Tuning a minibinder against a MarR family regulator

The target is a MarR family transcriptional regulator from Chloroflexota, or possibly one domain of it.

Target sequence: MDVYEVDAHMRELTPHQTKILEALYHVGADWASRAQIARAIGKRRLTPYDINILSMLARRGFVEVSTRPTTAPGSEFAYVYRMPDDVAAALQHWADLRAQIREERRMSRRPINLQEARHDY

Starting binder, a 94-residue minibinder: QEEEEEEDEESEEEEERRDRQRGRIEIILHRLETKEVGMHLTPFRIREVRRRIAASGSSPEDRRELRELIREYREGARVRRRLRRQLREALREQ

The two are predicted to dock like this:
């Protein structure tokens, strides 16, 4: 997956879906549990909607899904997620462009009202 | 008492309105920013297609791709202007 393919997908994502994708990037190269992802987005636990977003991201190729044994009651396995290195590099490139645009906008956003405020007495 | 109840209801309605407006602004900002990244990328992709044409000759497929990229960039500029207008309007209502 390259930066152009990432960009095409990003156009279709909501802010919340993007937040989950970025949380996966930030938890790093190791496999992350649902609990770790929940903490990364500021939640105690993921909702069914959040879990469906993880499934959608996996179908799009943003993440790999696997299982680990667990001792938790009612389940023998827990799901874990990892972003492939090539996907992470492409997303970093896309995010770097976003950061560059934010910085350019911040530097060009001189107060337009300065001219009005400095005017005439 | 009746005035207190009306004031409390108006305050709750106003808070709900502000929350909806915050959500709307967040969506507009997200779309605007995503569009701006795409518009930043499109010129690089145009350059890559032009390099391919220079290296291998111009095929009908390459010419079509180039036209589509130029159209995408122009449409992106129109969408960006519309989103900027929507953002300004949403900020005035706040």
């Amino acid at each position: 997956m390259d930066v152009y393919e990432v960009d095409a997908h990003m156009r279709e994502l909501t802010p919340h879906q993007t937040k989950i994708l970025e949380a996966l990037y930030h938890v790093g190269a190791d496999w992350a549990s649902r609990a770790q992802i929940a903490r990364a987005i500021g939640k105690r636990r993921l909702t069914p909607y959040d879990i469906n977003i993880l499934s959608m991201l996996a179908r799009r190729g943003f993440v790999e899904v696997s299982t680990r044994p667990t001792t938790a009651p009612g389940s023998e396995f827990a799901y874990v997620y990892r972003m492939p290195d090539d996907v992470a590099a492409a997303l970093q490139h896309w995010a770097d462009l976003r950061a560059q645009i934010r910085e350019e906008r911040r530097m060009s956003r001189r107060p337009i009202n300065l001219q009005e405020a400095r005017h005439d007495y | 008492q009746e005035e207190e109840e009306e004031e409390d209801e108006e305050s709750e309605e106003e808070e709900e309105r502000r929350d909806r407006q915050r959500g709307r602004i967040e969506i507009i900002l997200h779309r605007l920013e995503t569009k701006e990244v795409g518009m930043h990328l499109t010129p690089f992709r145009i350059r890559e297609v032009r390099r391919r044409i220079a290296a291998s000759g111009s095929s009908p497929e390459d010419r079509r791709e180039l036209r589509e990229l130029i159209r995408e960039y122009r449409e992106g500029a129109r969408v960006r202007r519309r989103l900027r207008r929507q953002l300004r309007e949403a900020l005035r209502e706040q």

The site is largely helical. It combines the target's N-terminal stretch, from Val3 to Thr18, with a later one from Trp94 to Arg105, and mixes hydrophobic side chains with several arginines. The binder meets it mainly through its first helix.

All structures and outcomes here are computer predictions, not measurements. Each variant is compared with the parent, the best design up to that point, and every swap is in the binder.

The binder's Glu36 packs against the target's Ile101 and forms a salt bridge with Arg105, while its Leu41 nestles among the target's Val3, Tyr4, Asp7 and Leu97. Would E36K+L41I likely compromise the binder's hold?

Result: Yes, the predicted hold is far weaker, with no reliable pose. Lysine would put a positive charge beside Arg105, and isoleucine branches closer to the backbone than leucine. Either could be responsible.

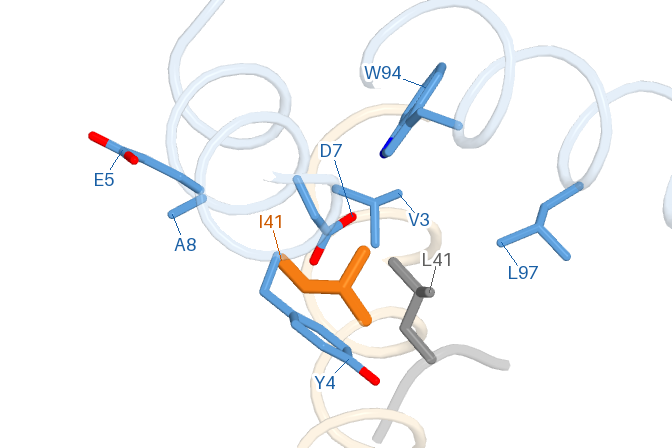
L41I overlaid on the parent's pose near the target's Val3, Tyr4, Asp7 and Leu97, with the old side chain gray, the new one orange and target residues blue. Each close-up shows one of several predicted models, with close polar atoms joined by dashes; the text follows the consensus of the predictions, so the two can differ.

The binder's Ile27 only grazes the target's Pro15. What is the expected affinity change for I27F?

Result: None to speak of is predicted, and the parent stays. Phe27 rests against Pro15, and the binder's Arg31 gains a hydrogen bond to the backbone of the target's Arg11, but these apparently add little.

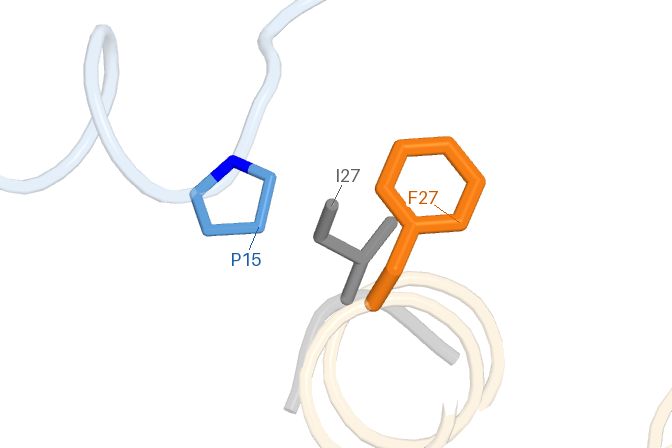
I27F beside the target's Pro15, with the old binder overlaid on the new pose.

The binder's His30 hydrogen-bonds to the backbone of the target's Leu13 and lies against Thr14, Pro15 and Thr18. Does H30Y do anything to binding at all?

Result: Yes, it greatly weakens predicted binding, leaving the pose uncertain. Tyrosine is probably too long to fit this niche and reproduce the histidine's hydrogen bond.

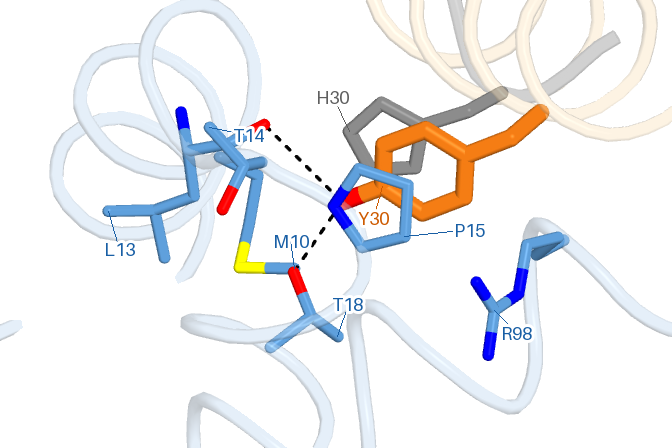
H30Y with the target's Leu13, Thr14, Pro15 and Thr18.

The binder's Glu33 lies along the target's Arg98 and Arg102 and makes salt bridges with Arg102 and Arg105. Does E33G make this a better binder?

Result: No, a much worse one in the prediction, with no dependable placement. Glycine removes both charge and packing, and its flexibility may also loosen the helix.

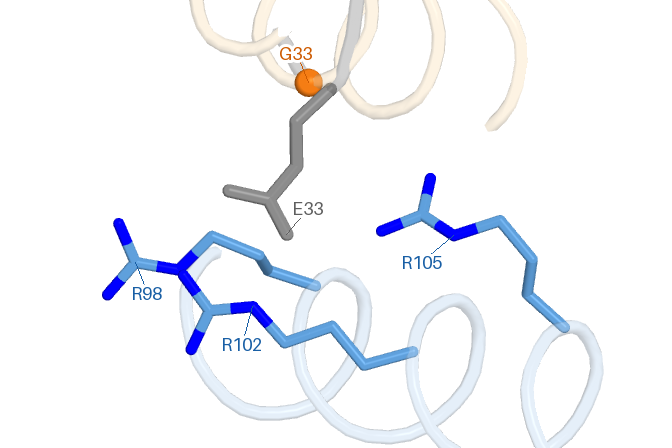
E33G overlaid on the parent's pose by the target's Arg98, Arg102 and Arg105.

Return to the binder's Glu36, which touches the target's Ile101 and pairs with Arg105. Would E36D likely compromise the hold?

Result: Yes, the modelled hold is much poorer. Asp36 keeps the salt bridge but no longer packs on Ile101, and the binder's Glu33 stops packing on Arg102. Charge alone seems insufficient here: glutamate's extra methylene probably supplies useful reach and contact.

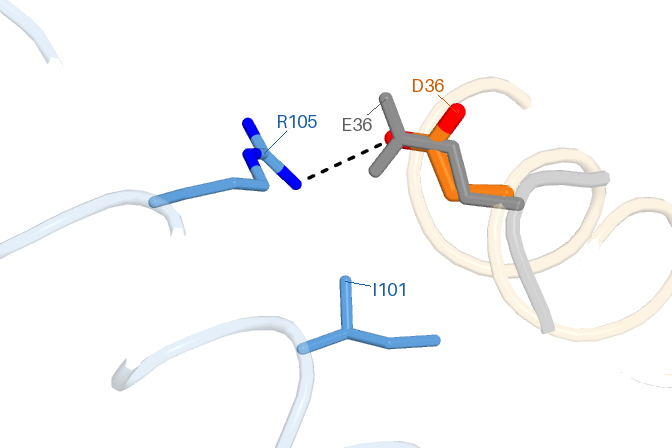
E36D with the target's Ile101 and Arg105.

The binder's Val37 sits among the target's Trp94, Leu97, Arg98 and Ile101. What is the expected affinity change for V37A?

Result: A large predicted decrease, and no convincing pose emerges. Alanine likely leaves a hollow in this mostly hydrophobic patch.

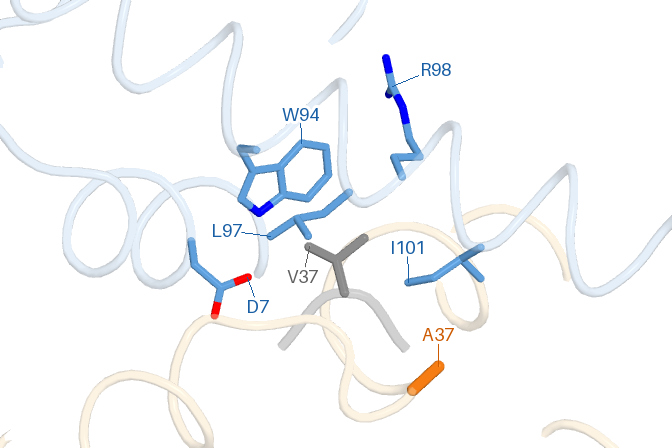
V37A overlaid on the parent's pose among the target's Trp94, Leu97, Arg98 and Ile101.

The binder's Glu12 has no lasting contact with the target, whereas its Glu48 touches and hydrogen-bonds to the target's Tyr4. Does E12P+E48M do anything to binding?

Result: Yes, predicted binding falls sharply and the pose is unresolved. Methionine is a poor substitute as a hydrogen-bond partner, but proline could also disrupt the first helix, so the blame cannot be assigned.

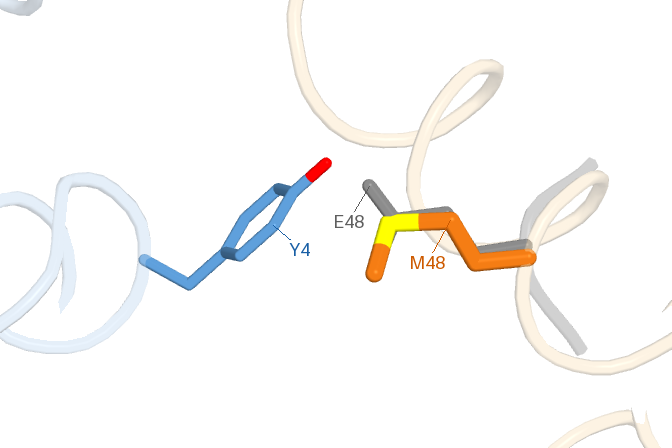
E48M overlaid on the parent's pose beside the target's Tyr4.

The binder's Arg45 also leans on the target's Tyr4. Does R45Q make this a better binder?

Result: No, it is predicted to be far worse, with no trustworthy pose. Arginine's long chain and flat, charged tip suit an aromatic ring, and the shorter, neutral glutamine may cover it poorly.

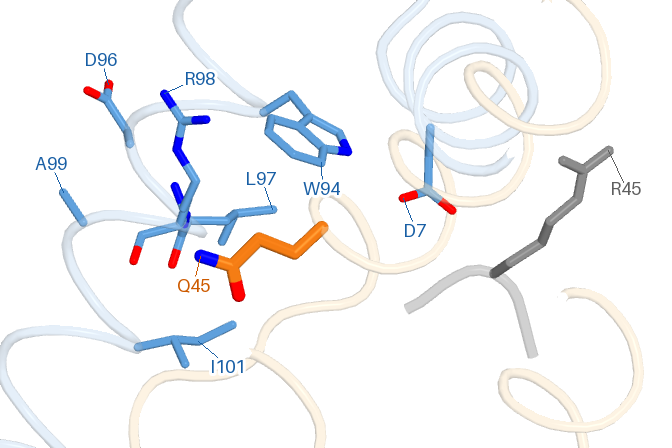
R45Q overlaid on the parent's pose, with target residues including Asp7, Trp94 and Leu97.

The binder's Glu26 rests on the target's Pro15, and its His40 on the target's Leu97. Would E26D+H40N likely compromise the hold?

Result: Yes, severely, according to the prediction, which settles on no clear pose. Both replacements are smaller and less inclined to form helices, so either might cost packing or stability.

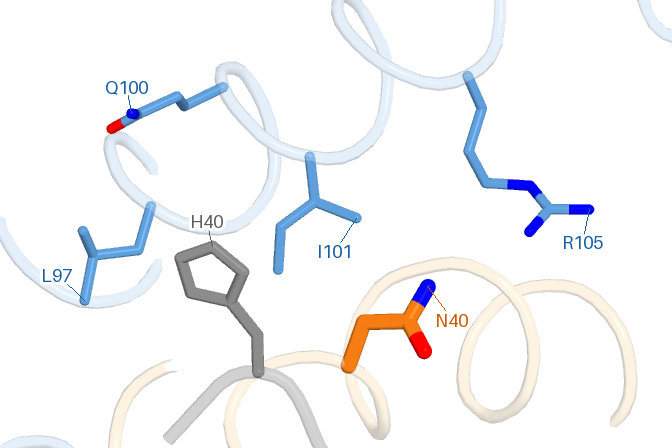
H40N near the target's Leu97, Gln100, Ile101 and Arg105.

The binder's Lys35 makes no consistent contact with the target. What is the expected affinity change for K35Y?

Result: A predicted increase, and this variant becomes the parent. Tyr35 packs against the target's Arg11. An aromatic ring plausibly makes a better neighbor for arginine than another positive charge does.

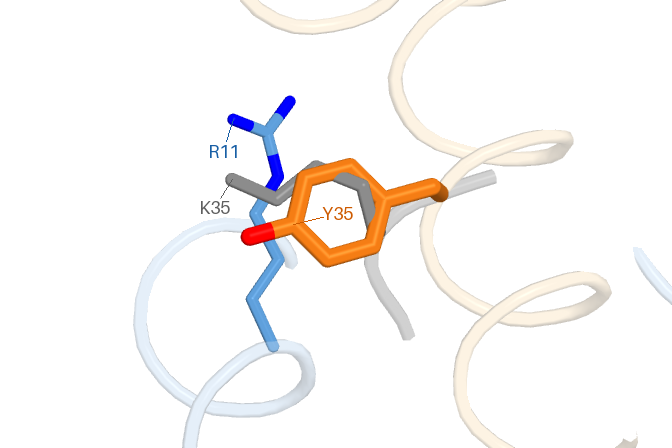
K35Y beside the target's Arg11.

The binder's Gly38 hydrogen-bonds through its backbone to the target's Asp7. On the binder's second helix, Glu72 forms a salt bridge with the target's Arg11 but sits near the like-charged Asp7. Does G38S+E72Y do anything to binding?

Result: Not really; it is predicted to be neutral, so the parent stays. Ser38 hydrogen-bonds to Asp7, and Tyr72 both packs on and hydrogen-bonds to Arg11. The binder's Glu33 picks up a salt bridge with the target's Arg105, but Tyr35 loses its packing on Arg11. Gains and losses may cancel.

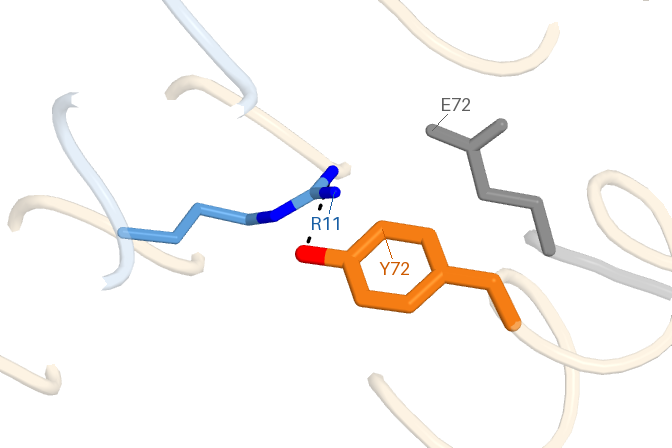
E72Y with the target's Arg11.

In the current parent, the binder's Ile27 touches the target's Pro15, and Glu72 still lies by the target's Arg11 and Asp7. Does I27F+E72Y make this a better binder?

Result: Yes, in the prediction it does, and both swaps are carried forward. Phe27 packs on Pro15, while the binder's Glu26 loses that contact. Tyr72 hydrogen-bonds to the target's Asp7, Arg11 and the backbone of Ala8, and packs on Ala8 and Arg11. Trading charge repulsion for these contacts is an attractive explanation, but neither swap is tested alone on this parent.

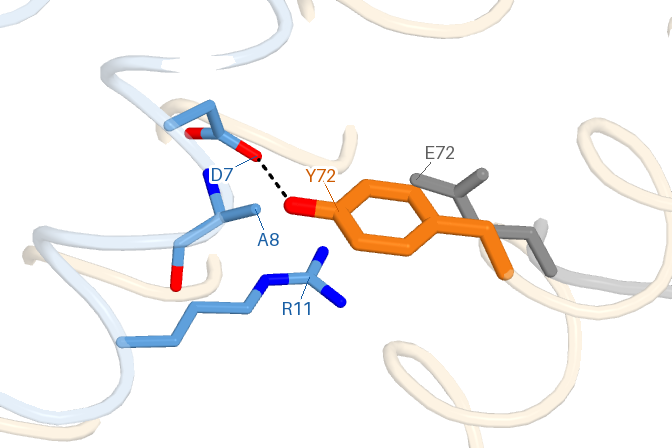
E72Y with the target's Asp7, Ala8 and Arg11.

Gln86, on the binder's second helix, has no stable target contact. Would Q86K likely compromise the hold?

Result: Unlikely; the predicted hold stays about the same, and the swap is not kept. Lys86 also stays clear of the target, which probably explains the indifference.

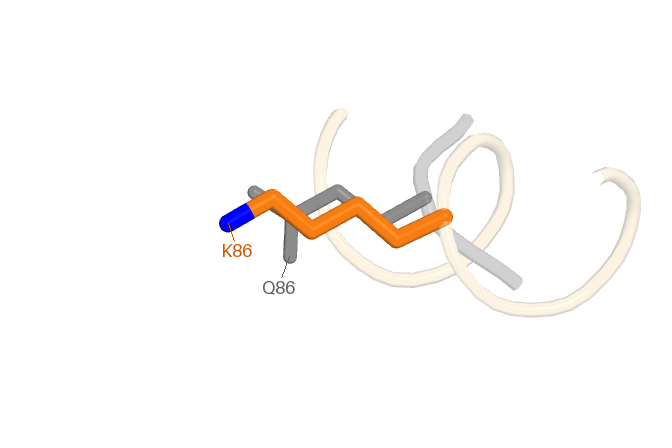
Q86K, with no target residue close enough to draw.

The binder's Glu61 and Arg71, on the same helix, likewise make no lasting contact with the target. What is the expected affinity change for E61A+R71A?

Result: No appreciable change is predicted, and the parent stands. Neither alanine engages the target, so these positions seem to matter little to the interface.

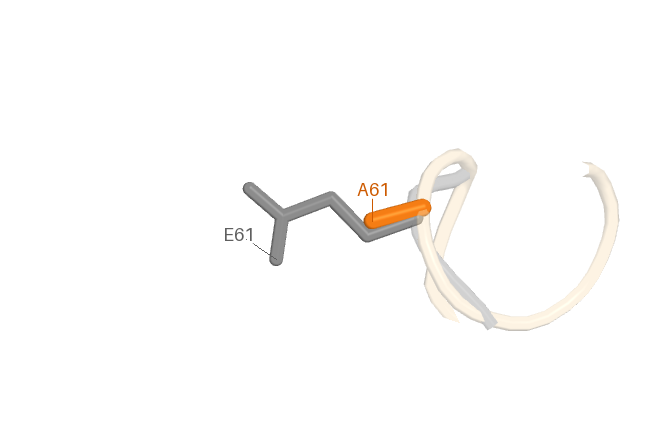
E61A, with no target residue near enough to show.

The binder's Glu15 has no steady partner on the target, and its Gly38 still offers a backbone hydrogen bond to the target's Asp7. Does E15L+G38S do anything to binding?

Result: Yes, it weakens predicted binding, and the parent stays. Leu15 forms no lasting contact. Ser38 hydrogen-bonds to Asp7 and Arg11 and packs on Arg11, and the binder's Arg31 bonds to the Arg11 backbone. However, Tyr35 loses its packing on Arg11, Val37 its packing on Leu97, and Tyr72 its bond to Asp7. Tyr35 loses that contact in both serine variants, which suggests crowding, though G38S is never tested alone.

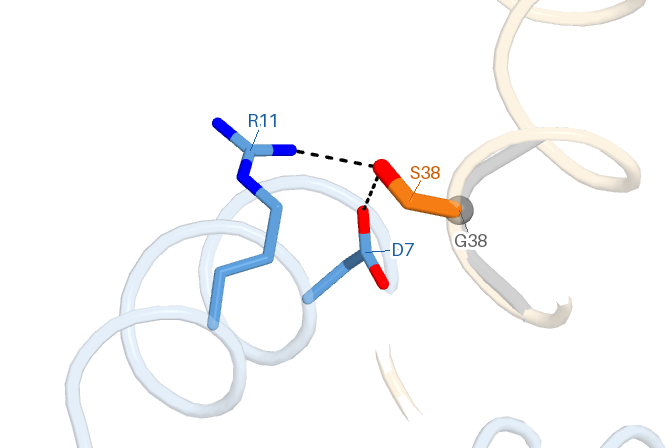
G38S with the target's Asp7 and Arg11.

The binder's Val37 sits in the target patch around Trp94 and Ile101, and its Leu41 in the adjoining one around Val3 and Tyr4. Does V37I+L41F make this a better binder?

Result: No, a far worse one is predicted, with no credible pose. Both side chains grow, and one or both may overfill an already snug fit.

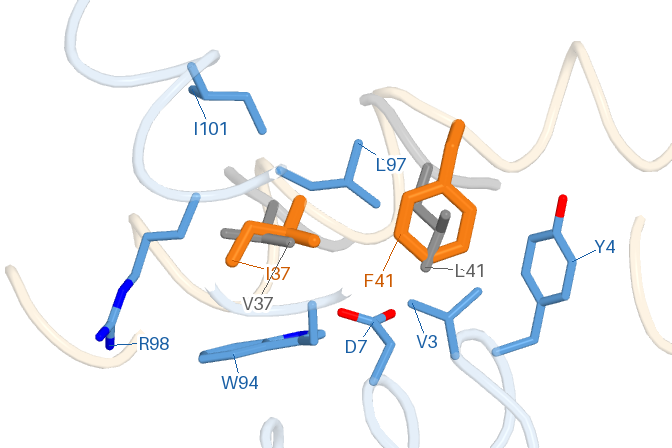
V37I+L41F among the target's Val3, Tyr4, Asp7, Trp94, Leu97, Arg98 and Ile101.

The best design overall carries I27F+K35Y+E72Y. It is predicted to bind far better than the start, and its modelled interface is confident.

Final binder: QEEEEEEDEESEEEEERRDRQRGRIEFILHRLETYEVGMHLTPFRIREVRRRIAASGSSPEDRRELRELIRYYREGARVRRRLRRQLREALREQ

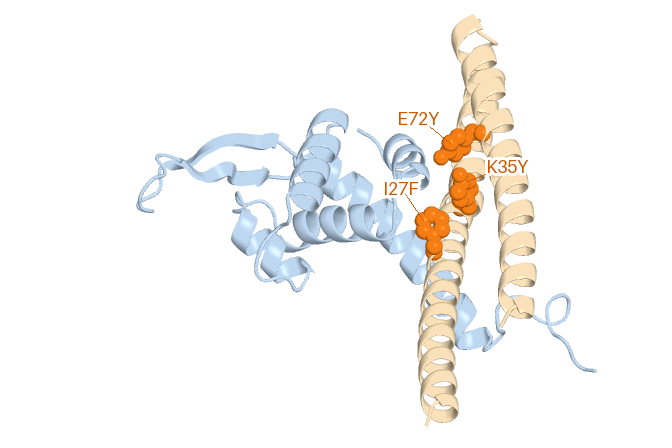
The whole final complex, with the target pale blue, the binder pale orange and side chains that differ from the start as orange spheres.

What does this target want? The predictions favor a closely fitted core on the binder's first helix: valine at 37 against the target's Trp94, Leu97, Arg98 and Ile101, and leucine at 41 against Val3, Tyr4, Asp7 and Leu97. They favor histidine at 30 for the target's Leu13 backbone, arginine at 45 for Tyr4, and full-length glutamates at 33 and 36 for Arg102 and Arg105. The binder's Thr34 and His40 add packing, and its Leu29 and Leu87 meet the target's Ile112 in the final model.

The predicted gains come at the edges of this core, with aromatic side chains. Tyrosine at 35 covers the target's Arg11, while tyrosine at 72, by Asp7, Ala8 and Arg11, is favored together with phenylalanine at 27, by Pro15.

The predictions argue against shortening the side chains at 33, 36, 37 or 45, or putting tyrosine at 30. On the less certain evidence of paired swaps, they also discourage reshaping 41, reversing the charge at 36 or replacing Gly38 with serine. The swaps tried at 61, 71 and 86, off the interface, make little predicted difference.